# Minibinder design review: Burkholderiaceae lysozyme

The target is a lysozyme from Burkholderiaceae.

Target sequence: MTDPLYQCVTNTDPNSNINVYTSRLCRPWKISNEGLSFVAVIESGLLNGKNFQGHQVTDGFILTVYLDNRGLPTVGCGHLVVPNDKLKTGQAITIEQAQKFLRDDLAAVENRLNRDVKVPLYQFEYDALVSIVFNCGAYGGADKIIAKINIGNYNALFDFILTYRIGNNPNLKHRRFWEGRLFASGVYDARH

Starting binder: MTKEDKEERREFRASVYKVLAMYGEKKAEKFDKNFDKFAKLYFKYLDEGISPQEAKRIIIAEVL

A model of the two together, with the target as the first chain:
Amino acid sequence: MTDPLYQCVTNTDPNSNINVYTSRLCRPWKISNEGLSFVAVIESGLLNGKNFQGHQVTDGFILTVYLDNRGLPTVGCGHLVVPNDKLKTGQAITIEQAQKFLRDDLAAVENRLNRDVKVPLYQFEYDALVSIVFNCGAYGGADKIIAKINIGNYNALFDFILTYRIGNNPNLKHRRFWEGRLFASGVYDARH
Amino acid sequence: MTKEDKEERREFRASVYKVLAMYGEKKAEKFDKNFDKFAKLYFKYLDEGISPQEAKRIIIAEVL
Repeated sequence: MTDPLYQCVTNTDPNSNINVYTSRLCRPWKISNEGLSFVAVIESGLLNGKNFQGHQVTDGFILTVYLDNRGLPTVGCGHLVVPNDKLKTGQAITIEQAQKFLRDDLAAVENRLNRDVKVPLYQFEYDALVSIVFNCGAYGGADKIIAKINIGNYNALFDFILTYRIGNNPNLKHRRFWEGRLFASGVYDARH
Repeated sequence: MTKEDKEERREFRASVYKVLAMYGEKKAEKFDKNFDKFAKLYFKYLDEGISPQEAKRIIIAEVL
């Protein structure tokens, strides 16, 4: 018998009556709309307004294609515009298009977490892991945090997250604090 | 190299090659011909705390 976690109702089950914000659920998981916004804000640095490079940010996304500091076309949440996107510098996209780019760019992360996380999670715990693993990488970069959560001691995760793969980068230290608060407390606050 | 590091290396190779090929086969071939160099840079960037997305951007920009 696999353990009972294998049989839990998930947040993607169309027949579920479970409030995903008050229950830990077994896999599979999908990033929530709140989680997507959290990732967008943590990546862009603000919810609304002009960033320090002069780009307009709307709900965490940059909705006009711009060139990054290396001359690469960029839009949304750091999405690298590729020729097949058929987008040109200065072209606007909708918020829905930016969200779709981000969901597509998160696919490897969500696939890895759904493959290898074996314990039930609150939606906000999962969303926090998505943000961390997106930053660190879905493969080798995810190994130690996946191992840690699979111990099943949720209370130990906050302190572990605070220093996870930050090197000497104070911006990553700051990012991990907000990701840790999301994991530990369900607070979707990605302020710098 | 761990199993996950091998998967990371493979994913890095496939994803960057795919993007560069959209710009032209010569760009993609240049990357592949020098792959060991670019893979060392990629993992160095990850060890420095640079995200995979940003590390790939740096390498794509260098090839282009």

All structures and binding outcomes here are predictions, and none has been measured.

## Glu7Asp

Glu7, in the binder's first helix, forms a salt bridge with target Arg115 and rests against target Tyr139. Shortening it to aspartate leaves the ranking about the same. Asp7 keeps the tyrosine contact but loses the bridge, which suggests that this charge pair contributes little. The starting binder remains the working design.

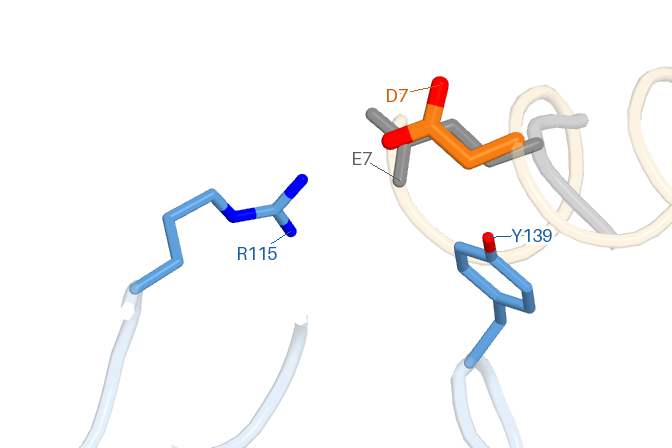
Glu7Asp beside target Arg115 and Tyr139, with the old side chain gray, the new one orange and target residues blue. In every panel, a dashed line is a polar contact in that particular model; the text goes by what most predictions agree on, which may be fewer bonds.

## Glu8Met

The neighboring Glu8 also lies against target Tyr139. With methionine here, computed binding is essentially unchanged, and the mutation is not kept. Met8 still meets the ring, so either side chain seems adequate. Elsewhere, binder Tyr23 gains a hydrogen bond to the backbone of target Val81, while binder Val19 and Ser51 lose packing contacts.

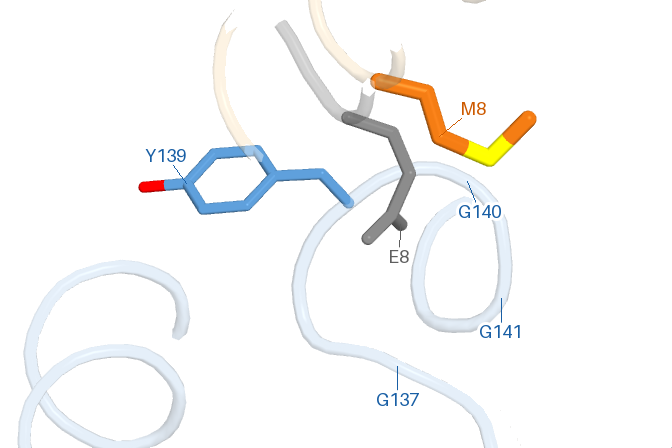
Glu8Met with target Tyr139 and the nearby Gly137, Gly140 and Gly141.

## Glu4Lys + Gln53Met

Glu4 in helix 1 pairs with target Arg112 and Arg115, close to the acidic Asp116 and Asp143. Gln53 in helix 3 touches target Phe134 and hydrogen-bonds to its backbone. The variant ranks level with the working design and is set aside. Lys4 sits near the arginines, and this mixed patch may offer either charge both attraction and repulsion. Met53 trades the hydrogen bond for added packing against target Gly78 and Asp105.

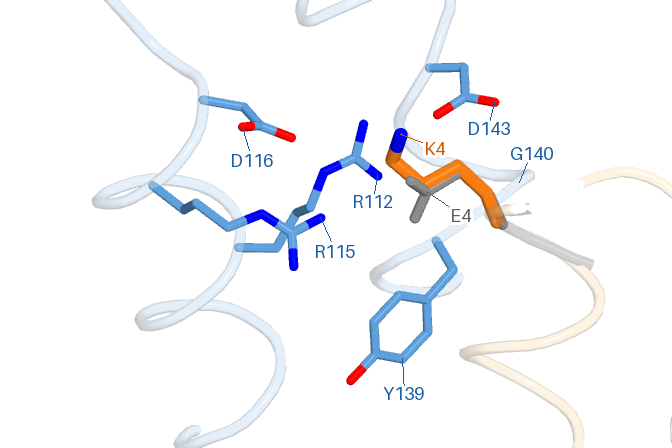
Glu4Lys among target Arg112, Arg115, Asp116, Tyr139 and Asp143.

## Pro52Thr + Ile58Asp

In helix 3, Pro52 sits against target Cys136 and Gly137, and Ile58 against target Arg70. Computed binding goes down when both are replaced. Thr52 hydrogen-bonds to the backbone of target Phe134 and Asp58 forms a salt bridge with Arg70, but binder Gln53 and Glu54 lose those same interactions. Packing may thus be sacrificed for bonds that merely change hands, though neither mutation can be blamed alone.

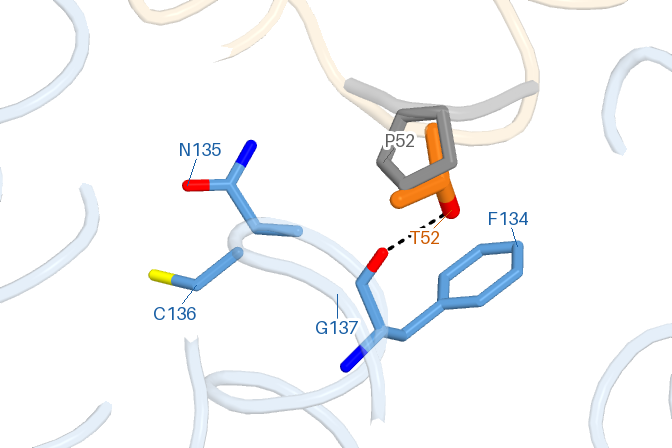
Pro52Thr beside the target stretch from Phe134 to Gly137.

## Glu54Gln

This mutation removes the charge from Glu54, the helix 3 salt-bridge partner of target Arg70. The ranking hardly moves, and glutamate stays. Gln54 has no lasting target contact, so the bridge appears dispensable. Binder Gln53 also shifts its hydrogen bond along the target backbone, from Phe134 to Gly78.

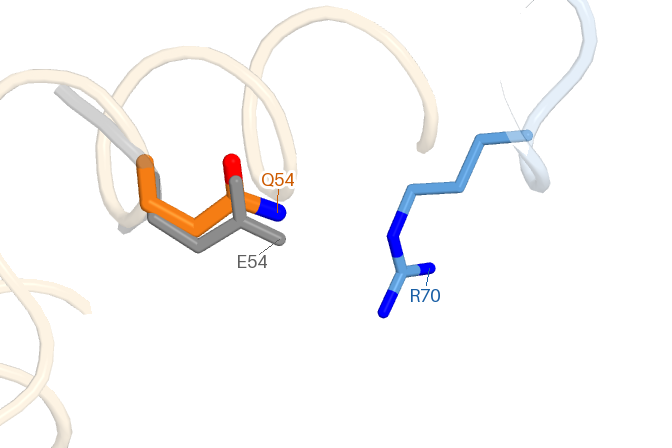
Glu54Gln and target Arg70.

## Tyr23Thr + Ile58Trp

Tyr23 in helix 1 leans on target Pro83, while binder Ile58 touches target Arg70. This pair of mutations comes out behind in the prediction. Thr23 makes no stable contact, Trp58 still lies against Arg70, and binder Val19 picks up target Leu80. Losing the aromatic ring against proline is a plausible cost, but so is the added bulk of tryptophan.

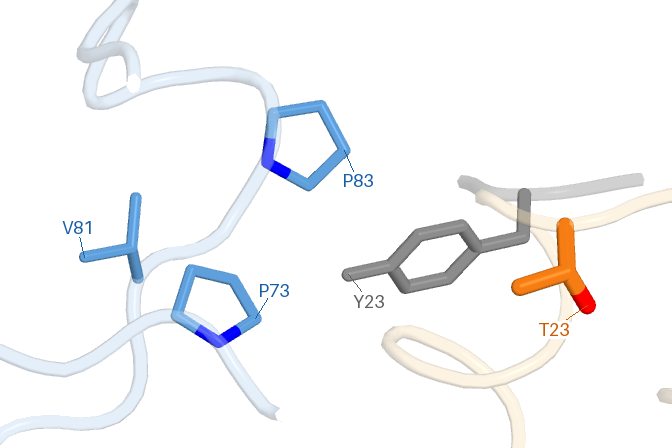
Tyr23Thr with target Pro73, Val81 and Pro83.

## Lys3Glu + Pro52Ala

Lys3 in helix 1 has no regular partner on the target, whereas binder Pro52 contacts target Cys136 and Gly137. The variant ranks worse. Glu3 finds no partner either, and Ala52 exchanges the proline's packing for a main-chain hydrogen bond with target Asn135. Proline may matter both for its fit and for stiffening the start of helix 3, although each of its replacements comes with a second mutation.

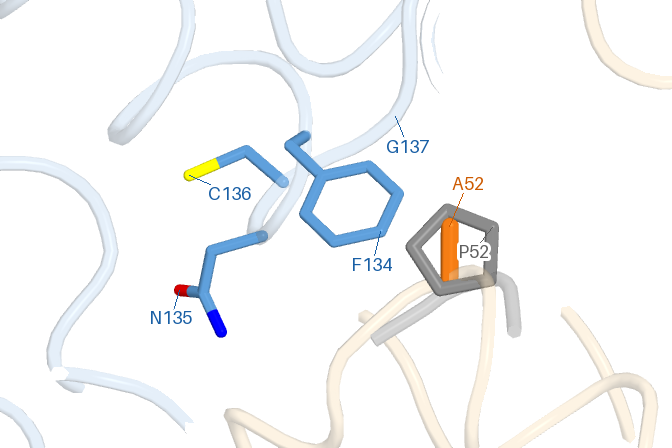
Pro52Ala next to target Phe134, Asn135, Cys136 and Gly137.

## Phe43Lys

Phe43 sits in helix 2 of the binder, without a lasting target contact. Computed binding goes up with lysine, and Phe43Lys joins the working design. Lys43 does not engage the target either, and the only shift is that binder Glu4 rests on target Tyr139 instead of Asp143. The contacts do not explain the gain, which might come from the binder's own fold or charge.

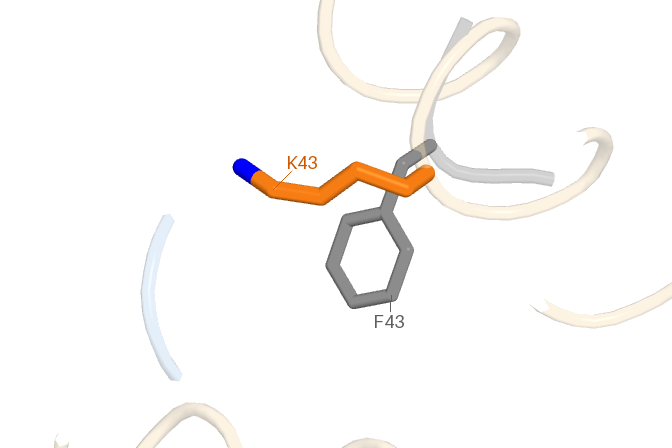
Phe43Lys, with no target residue near enough to draw.

## Arg57His

Arg57 in helix 3 forms a salt bridge with target Asp68, lies against Leu72, Thr74 and Leu80, and hydrogen-bonds to Thr74 and the Gly78 backbone. Histidine ranks about the same and is not adopted. His57 retains only the Leu80 contact, while binder Gln53 moves its hydrogen bond from target Phe134 to Gly78. That may compensate in part, or the arginine's network may be worth less than it looks.

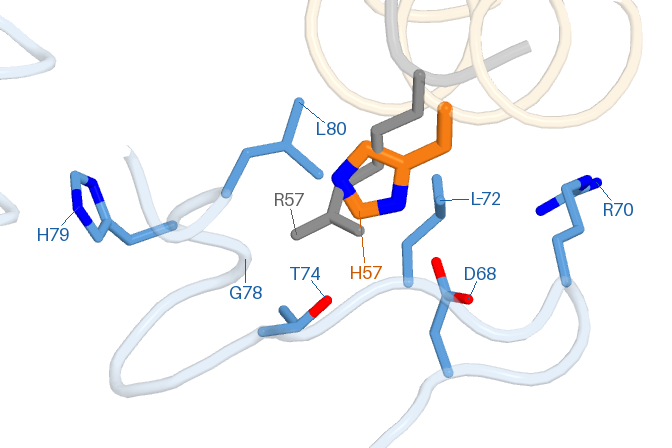
Arg57His among target Asp68, Leu72, Thr74, Gly78 and Leu80.

## Glu11Val + Arg57Ile

Glu11 in helix 1 touches target Tyr139, and binder Arg57 holds the network just described. Together these mutations send computed binding down. Val11 keeps Tyr139, Ile57 keeps only Leu80, and binder Glu7 loses its bridge to target Arg115. Histidine gives up the same contacts at position 57 without penalty, so the cause may lie elsewhere, perhaps in putting beta-branched side chains into helices.

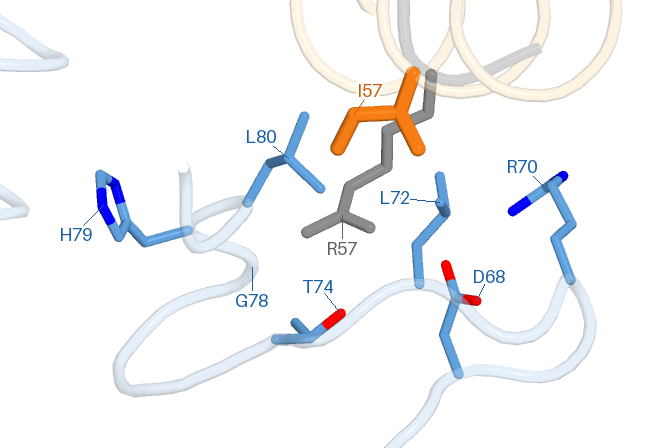
Arg57Ile with target Asp68, Leu72, Thr74, Gly78 and Leu80.

## Ile58Glu

Binder Ile58, which lies alongside target Arg70, now changes alone. The prediction is roughly a tie, so isoleucine stays. Glu58 forms a salt bridge with Arg70, and binder Gln53 loses its hydrogen bond to target Phe134. Arginine offers both an aliphatic stem and a charged tip, and engaging either seems to serve about equally.

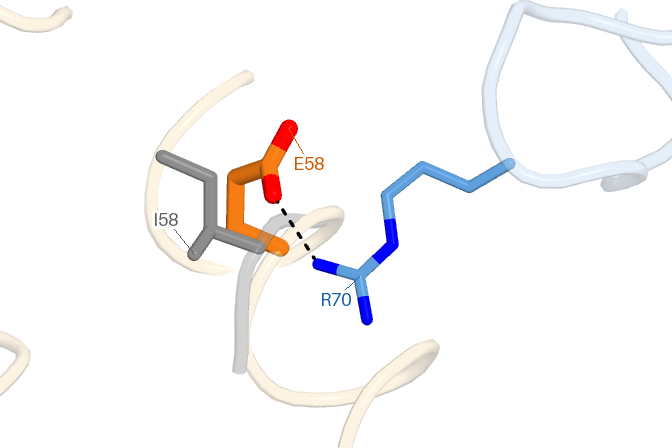
Ile58Glu beside target Arg70.

## Tyr17Asn

Tyr17 belongs to helix 1 and makes no sustained contact with the target. The asparagine variant comes out ahead in the prediction and is carried forward with Phe43Lys. Asn17 likewise has no target partner, and binder Met22 loses its contact with target Asn84. Nothing at the interface accounts for the improvement, so the effect may be indirect.

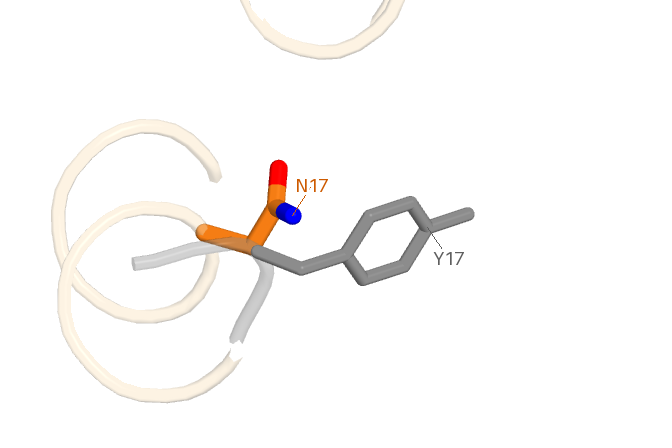
Tyr17Asn, with no target residue within drawing distance.

## Gln53Asn + Ala61Lys

In helix 3, Gln53 touches target Phe134 and bonds to its backbone, while Ala61 contacts target Arg70. The variant ranks better, and both mutations enter the working design. Asn53 hydrogen-bonds to the backbone of target Gly78, and Lys61 lies against Arg70 despite their like charges. The shorter amide may fit well, or lysine's long stem may pack usefully, but the two are not separated. The Gly78 bond alone is a doubtful explanation, since Gln53 makes it in variants that bring no gain.

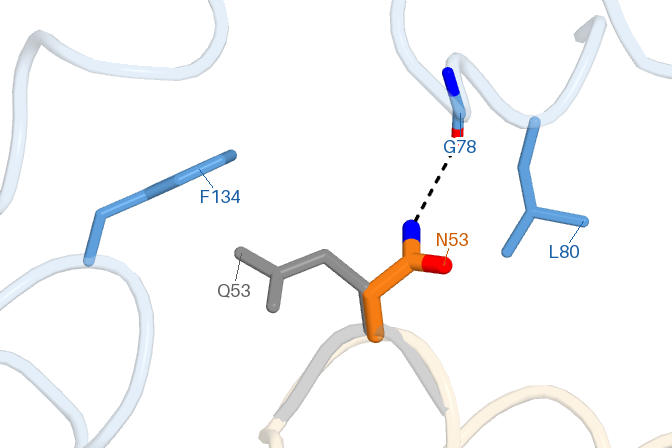
Gln53Asn with target Gly78, Leu80 and Phe134.

## Lys18Ile

In the working design, Lys18 of helix 1 rests on target Val82. Isoleucine comes out behind in the prediction. Ile18 still touches Val82, and binder Met22 now does too, so lost packing does not explain the result. A flexible, charged side chain may simply suit this part of the helix better than a branched, hydrophobic one.

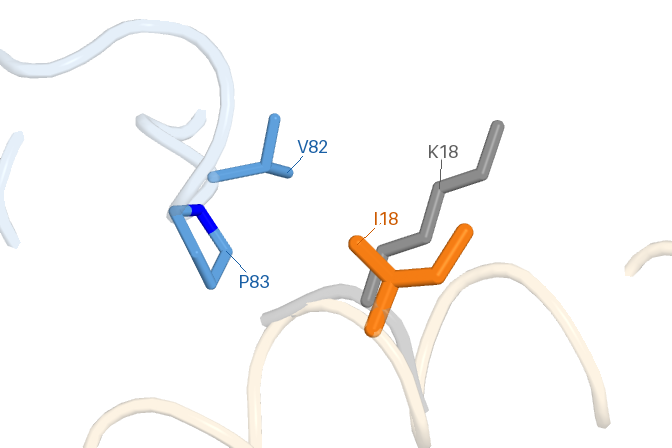
Lys18Ile near target Val82 and Pro83.

## Gly49Trp

Gly49, in the loop before helix 3, only grazes target Arg165 and Leu172. Computed binding holds steady with tryptophan, which is not retained. Trp49 settles against target Arg165 and Ile166, but binder Asp47 loses its salt bridge to Arg165, and binder Met22 leaves target Val81. The gains and losses may cancel.

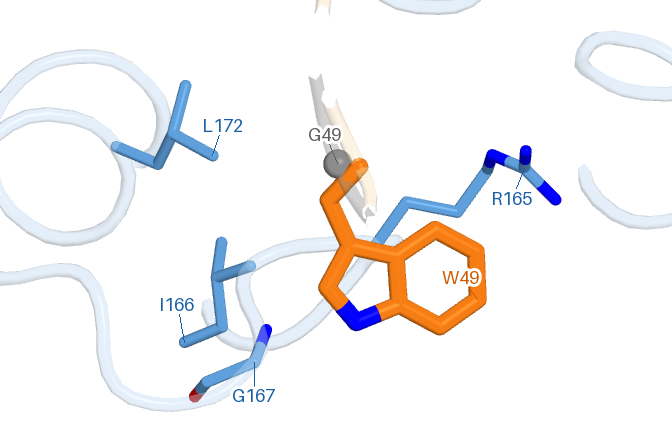
Gly49Trp with target Arg165, Ile166, Gly167 and Leu172.

## Lys3Tyr

Binder Lys3 now sits near the like charge of target Arg115. Changing it to tyrosine makes no real difference to the ranking, and lysine remains. Tyr3 just brushes Arg115, while binder Glu7 loses its bridge to that arginine. Any benefit from removing the repulsion appears small or offset.

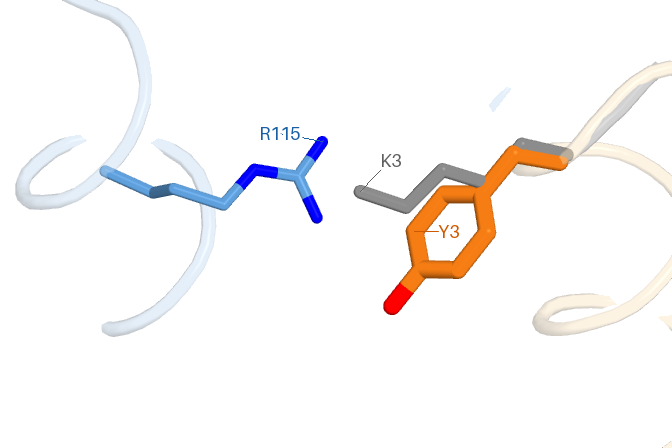
Lys3Tyr and target Arg115.

## Glu7Asp in the updated working design

Binder Glu7 still pairs with target Arg115 and touches target Tyr139. Aspartate again ranks about level and is left out. Asp7 keeps Tyr139 without the salt bridge, and binder Met22 gains a contact with target Pro73. The same result in two backgrounds supports the inference that this bridge is optional.

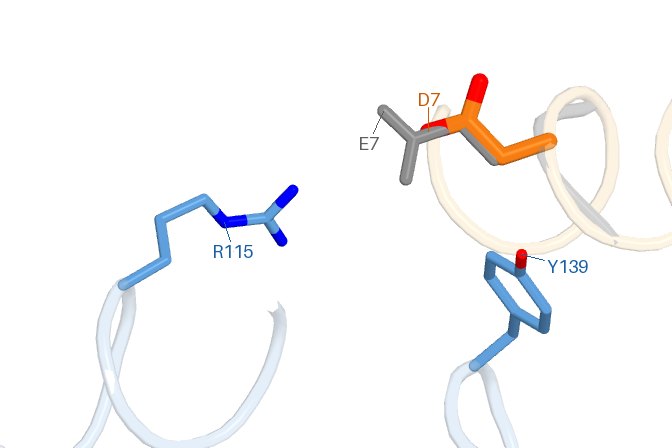
Glu7Asp alongside target Arg115 and Tyr139.

## Tyr17Asn + Phe43Lys + Gln53Asn + Ala61Lys

The best design overall carries these four mutations. It ranks far better than the starting binder, and its interface is predicted with confidence.

Final binder: MTKEDKEERREFRASVNKVLAMYGEKKAEKFDKNFDKFAKLYKKYLDEGISPNEAKRIIIKEVL

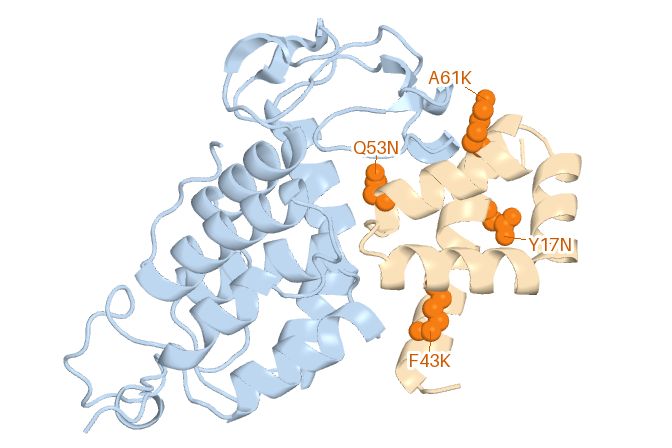
The final complex, with the target pale blue, the binder pale orange and the mutated side chains as orange spheres.

## What the predictions favor

Binder helix 3 carries much of the modelled interface. The predictions favor proline at 52 against target Cys136 and Gly137, and the combination of Asn53, bonded to the target Gly78 backbone, with Lys61 along target Arg70. Binder Arg57 reaches target Asp68, Leu72, Thr74 and Leu80, though histidine does about as well. Near Arg70, position 54 accepts glutamate or glutamine, and 58 accepts isoleucine or glutamate.

Helix 1 covers two further patches. Its glutamates at 4, 7, 8 and 11 gather around target Tyr139, where contact persists through varied side chains and individual salt bridges to Arg115 seem optional. Binder Lys18, Val19, Ala21 and Met22 supply aliphatic packing on the target loop from Leu80 to Pro83. Helix 2 adds a salt bridge from Asp47 to target Arg165. Away from the target, the predictions prefer polar Asn17 and Lys43 to the original aromatics, so positions outside the interface deserve attention.

The clearest mutation to avoid is Lys18Ile. Replacing Pro52, shrinking Tyr23, putting aspartate or tryptophan at 58, and combining Val11 with Ile57 also go with lower computed binding, but each is seen only in a double mutation. Extra contacts do not reliably help, particularly when a new side chain takes over a partner that another binder residue already holds.